# Designing a minibinder against an HD/PDEase domain

The target is an HD/PDEase domain-containing protein from Candidatus Peregrinibacteria.

Target sequence: MVPLSLATAIAERAHRDQHRADGNPYIEHPLAVIEILMAASTHLPCNIYAAAVLHDVIEDTELTYMDLVKSVGRPIATTVLGLSRPEKFFGESELDQEKRYLKQMCLVQSVEPGILLIKMADRIHNMETTRALSREKREQLFQITRDLYLPFFREIKEDQPPTLMYAYENLLAHLERLCRQPIPSGILTTV

Starting binder sequence: MSRRVSRNEIIAALAAAWARRHADDDDDDEDDLEALEAELSEYLSAPSVDDPLFRRLLRRLAR

All structures here are computer models, and every effect on binding is predicted from them rather than measured.

## The binder's helices and the loop before helix 3

What does E9L, in the binder's first helix, do to the starting design?

Result: The predicted effect is neutral. Leucine keeps the glutamate's contact with target L81 and adds target Y65, but binder R4 loses a hydrogen bond and R7 leaves target F89. The starting design remains the baseline, the design each variant must beat.

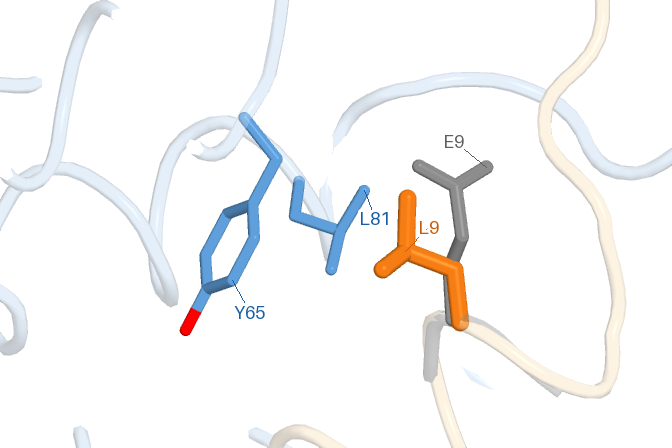
E9L beside target Y65 and L81, with the old side chain gray, the new one orange and target residues blue. Throughout, dashed lines are the polar contacts of just the one model drawn; the description keeps to bonds found in a majority of the models.

How does a variant with I10Q, L40E, A46K and L61I fare?

Result: It is strongly disfavored by the calculation, and the baseline stays. The variant cannot be placed reliably on the target. Binder I10 had rested against target L81 and Q104, and L40 and L61 against target L107. Putting polar groups at 10 and 40 may spoil this largely nonpolar packing, though no mutation is tested alone.

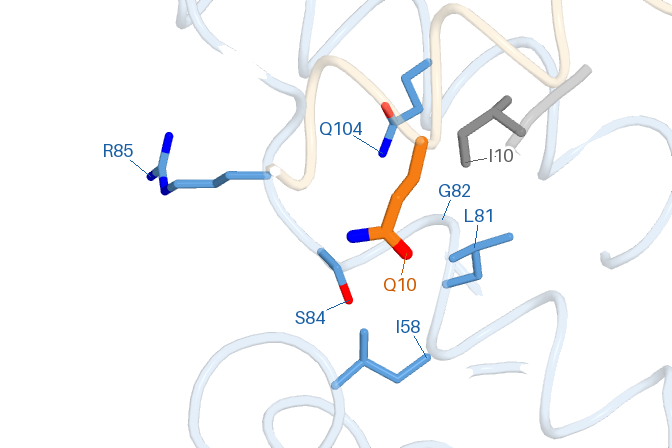
I10Q near target L81 and Q104, with the variant laid onto the earlier design's pose.

What about E9N together with L61Y, in helix 3?

Result: The predicted effect is strongly negative, so neither is kept. N9 only grazes target L81, while Y61 gives up target L107 and merely brushes S110 and V111. Binder R21 gains a hydrogen bond, but R4 loses one. Looser packing at either mutated site could be responsible.

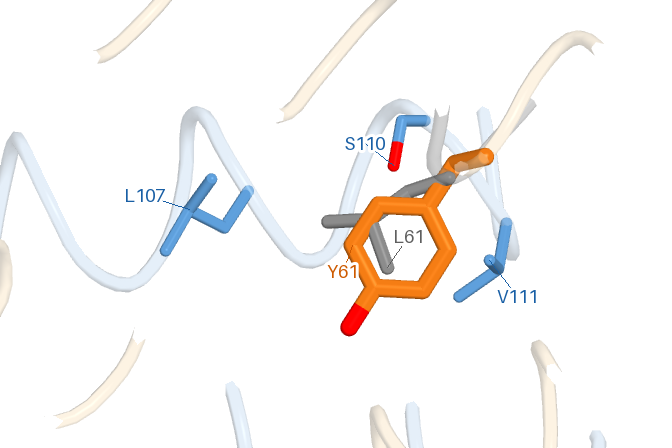
L61Y with target L107, S110 and V111.

Does L58R, also in helix 3, make a difference?

Result: The calculation shows no real change. Binder position 58 exchanges a nonpolar contact with target L107 for a salt bridge to target D159. The two may be worth about the same, and the baseline keeps leucine.

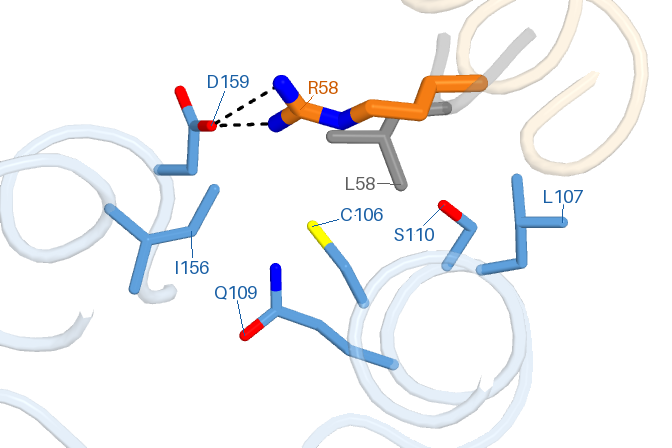
L58R among target residues including L107 and D159.

What happens with V49L, in the loop before helix 3?

Result: This mutation is favored by the calculation and enters the baseline. Valine touched only target K103, whereas leucine also reaches K99 and L102. Lysine has a long hydrocarbon stem, so the longer leucine probably finds more nonpolar surface to cover here. The gain comes even though binder L58 loses contact with target L107.

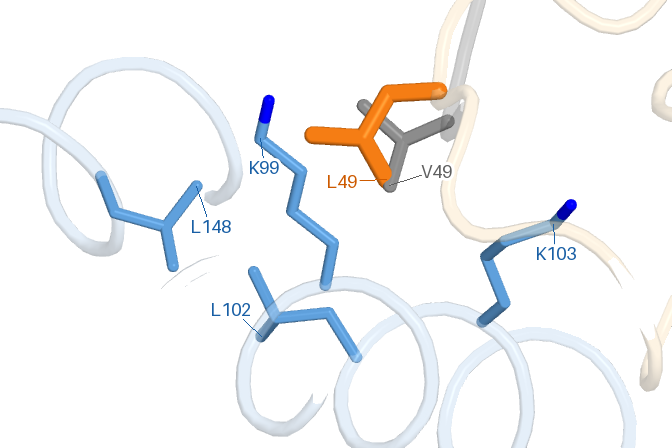
V49L beside target K99, L102, K103 and L148.

## The N-terminal loop and the helical face

How do R4K, V5S, R7Q and A46S perform together?

Result: The predicted effect is negligible, and the baseline is unchanged. K4 gives up the arginine's hold on target R85 to K88 and Q97. S5 loses the valine's packing and its backbone pairing with target R85 and E87, and binder S2 and R3 lose hydrogen bonds too.

In return, Q7 hydrogen-bonds to target R100, and binder S45 takes over the contact with target F89. S46 keeps the backbone bond to target K103. The contacts do not fully explain why so many losses cost so little.

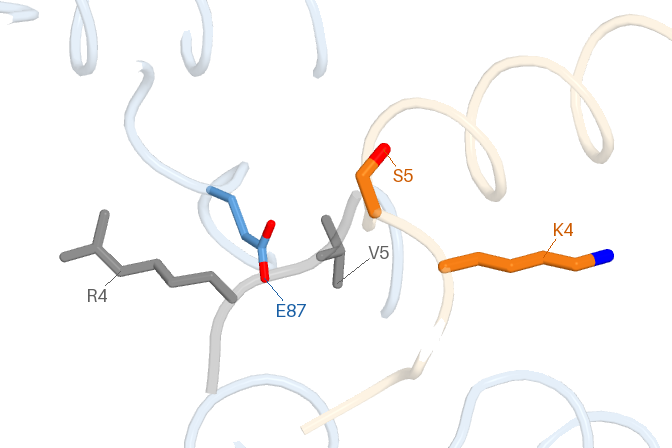
V5S and R4K near target E87, with the old binder laid onto the new pose.

What if helix 1 takes larger side chains, with I10W, A13I, L14F and A17L?

Result: The calculation strongly disfavors the set, and it is dropped. W10 adds target L107 and V108 to its partners, and I13 sits more firmly against target Y65 and L81. However, F14 loses target V108, and L17 moves from target V111 to R74 and T78. Binder S2 and R3 also lose hydrogen bonds. The combined bulk may change how the helix sits, so new contacts need not mean a better fit.

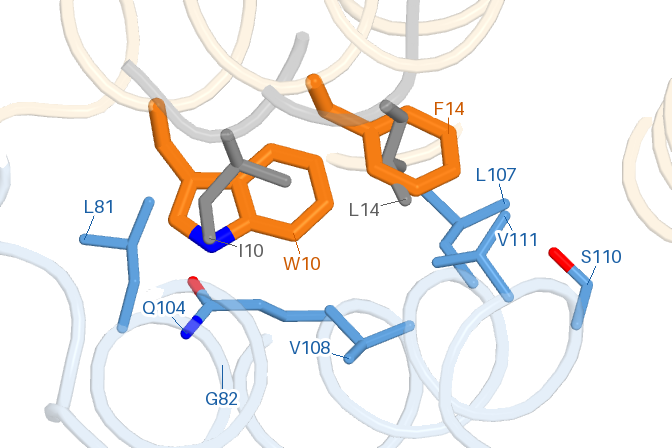
I10W and L14F with target residues including L81, Q104, L107 and V108.

Where do S2V, R3F, L44F and F54M lead?

Result: The predicted effect is negative, leaving the baseline in place. V2 has no hydroxyl to bond with target D60, and F3 cannot reproduce the arginine's hydrogen bonds to the backbone of target I58, T61 and L63. F44 retains target Q104 and L107, while M54 keeps C106 but loses I156. The lost polar bonds may matter, but some also vanished in the neutral variant containing V5S, so they are unlikely to be the whole explanation.

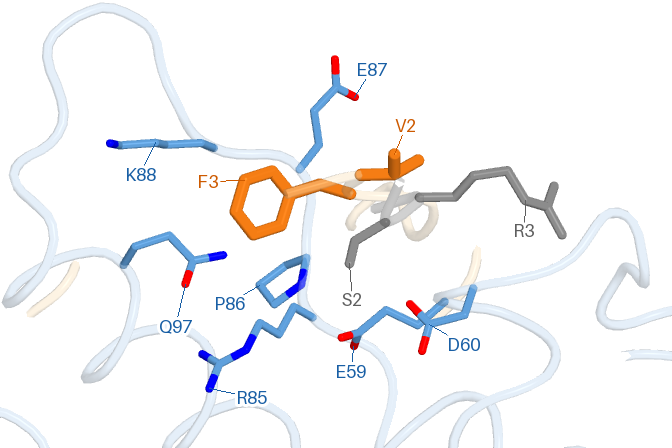
R3F and S2V near target residues including E59, D60 and R85.

How does the combination of R3K, I10V, A46S and L58V compare?

Result: Its predicted effect is positive, and all four mutations join the baseline. K3 preserves the bonds to the target backbone, as suits an amino group facing carbonyl oxygens, and adds packing against target E59. V10 still meets target L81 and Q104, and S46 still bonds to target K103 through its backbone. V58 lies only lightly against target C106, which leucine had contacted firmly, and S110. The contacts change little and do not reveal which mutation helps.

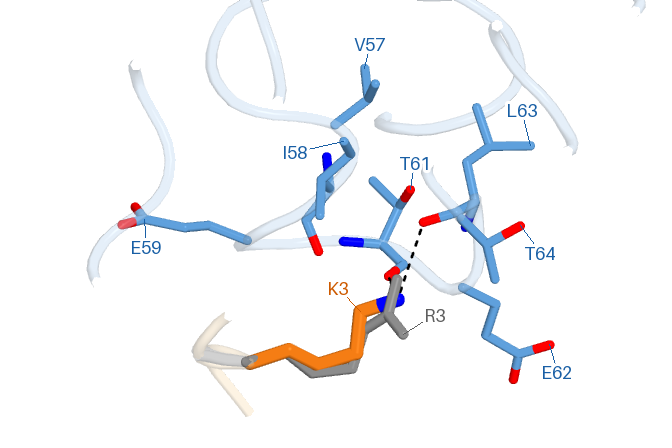
R3K with target residues including I58, E59, T61 and L63.

## Around the edge of the interface

What comes of S45N, at the end of helix 2?

Result: The calculation is indifferent, so serine stays. Both small polar side chains lie against target F89. Binder R4 picks up contacts with target P86 and K88, without apparent benefit.

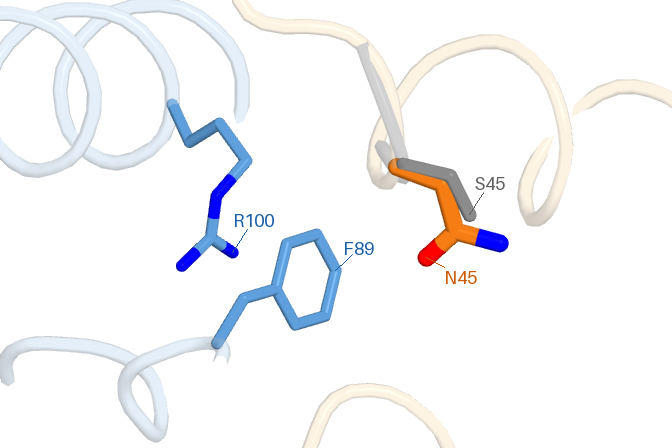
S45N beside target F89 and R100.

How does E9L behave on the current baseline?

Result: Once again the predicted effect is neutral, and it is not adopted. Leucine adds target Y65 to L81 as before, while binder L40 loses target L107. Reaching Y65 does not appear to be enough by itself.

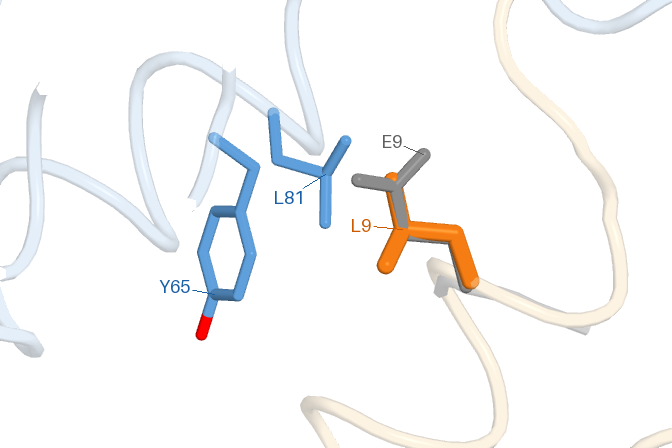
E9L next to target Y65 and L81.

What do the two arginines of S6R and A19R do?

Result: They are neither favored nor disfavored by the calculation, and neither is retained. Binder position 6 only skims target E87 with either side chain, and position 19 has no lasting partner on the target. The new charges seem to find little to engage.

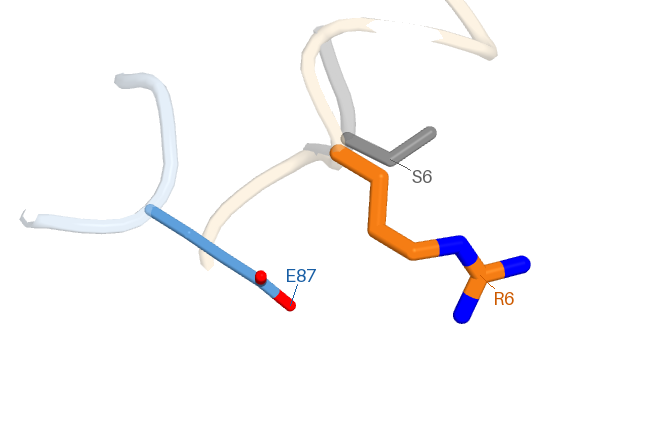
S6R near target E87.

Does M1Q, at the binder's N-terminus, matter?

Result: The prediction hardly moves, and methionine remains. Either residue makes only a glancing contact with target E59, which probably explains the tolerance.

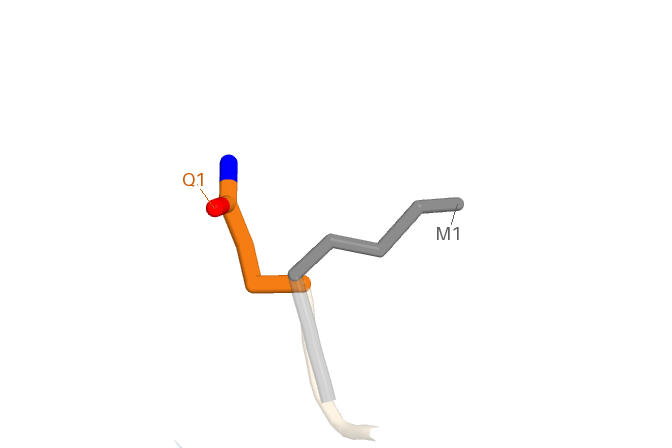
M1Q, with no target residue close enough to be drawn.

## Around the target helix bearing K103 and L107

What is the effect of R4V, R20H, L44M and S46Y?

Result: The predicted effect is sharply negative, so the baseline stands. V4 keeps target P86 and E87 but loses R85 and the hydrogen bond to Q97. H20 no longer contacts target R74, removing a potentially repulsive pairing of arginines. M44 and Y46 keep their predecessors' contacts, yet binder Y43 stops resting against target K103 and L107, and L49 trades target K99 for L102.

Disturbed packing along this target helix is a plausible cause. Position 4 alone is a less convincing one, since the neutral variant containing R4K lost more there.

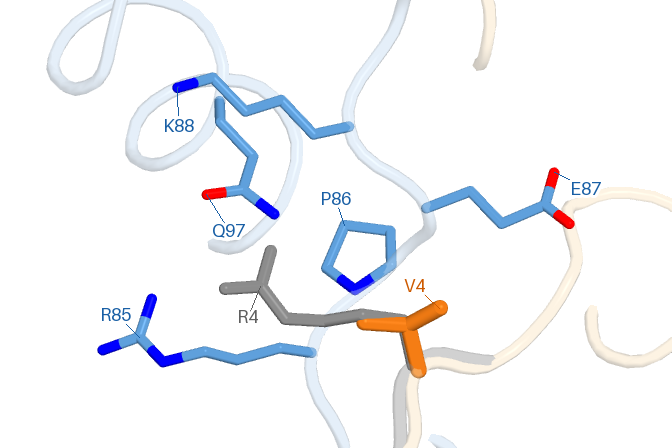
R4V with target R85, P86, E87, K88 and Q97.

How do S45P, S46L, F54Q and V58A turn out?

Result: The set is heavily disfavored by the calculation and is discarded. The model finds no dependable binding arrangement. Binder F54 had covered target C106 and I156, nonpolar partners that glutamine should suit less well. Proline could also distort the backbone next to position 46, which had bonded to target K103. These possibilities cannot be separated.

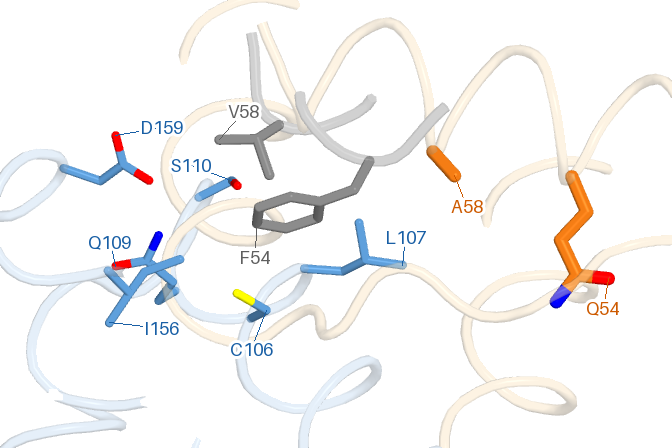
F54Q and V58A near target C106, L107 and I156, with the variant laid onto the earlier design's pose.

What follows from pairing E9R with L57F?

Result: The calculation favors the pair, and both are carried forward. R9 lies against target Y65 as well as L81, and F57 keeps the leucine's contact with target L107. Nearby, binder L49 regains target L102 and F54 reaches K103. Binder Y43 and L61 lose target L107, and D51 loses a salt bridge to target K103.

Leucine at 9 reached Y65 without benefit, so the gain may come from arginine's charge or from repacking around F57. Neither mutation is tested alone.

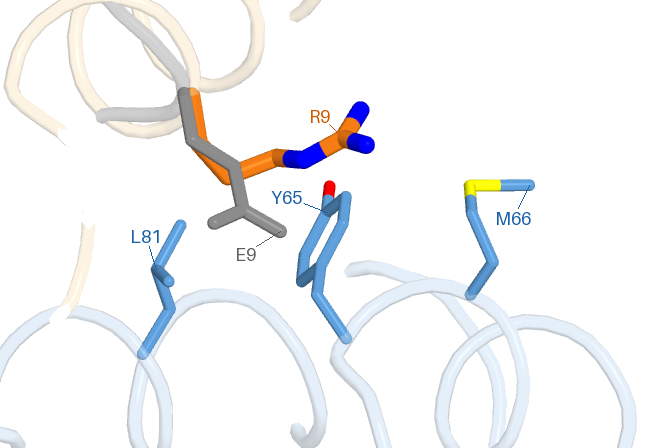
E9R beside target Y65, M66 and L81.

## What this target wants from a binder

The best design overall carries R3K, E9R, I10V, A46S, V49L, L57F and L58V. Its modelled interface is confident, and its predicted binding is far better than that of the start.

Final binder sequence: MSKRVSRNRVIAALAAAWARRHADDDDDDEDDLEALEAELSEYLSSPSLDDPLFRRFVRRLAR

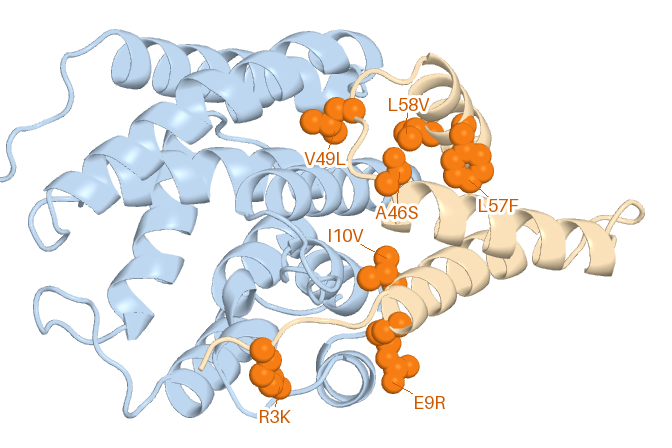
The final complex, with the target pale blue, the binder pale orange and side chains that differ from the start as orange spheres.

The predictions favor a nonpolar face around target L107, supplied by binder L14, L40, L44, F54 and F57, with a modest nonpolar residue at binder position 10 against target L81 and Q104. The clearest single lesson is leucine rather than valine at binder position 49, beside target K99, L102 and K103. The backbones of binder residues 43, 46 and 48 also hydrogen-bond to target K103, and the favored designs keep alanine or serine at 46.

Around this core, the favored designs have serine at binder position 2 for target D60, and lysine or arginine at 3 for the backbone of target I58, T61 and L63. Binder R4 and V5 run along target R85 to E87, although that grip can be traded for other contacts. Binder R55 and R59 complement the acidic patch of target E155, E158 and D159, but an added salt bridge from position 58 brings no predicted gain. Binder positions 1, 6 and 19 appear tolerant.

The predictions argue against polar replacements in the nonpolar face, enlarging several helix 1 residues at once, bulky residues at binder position 46, and nonpolar residues at 2 and 3. Each of these warnings comes from combined mutations, so it applies more firmly to the combination than to any one change.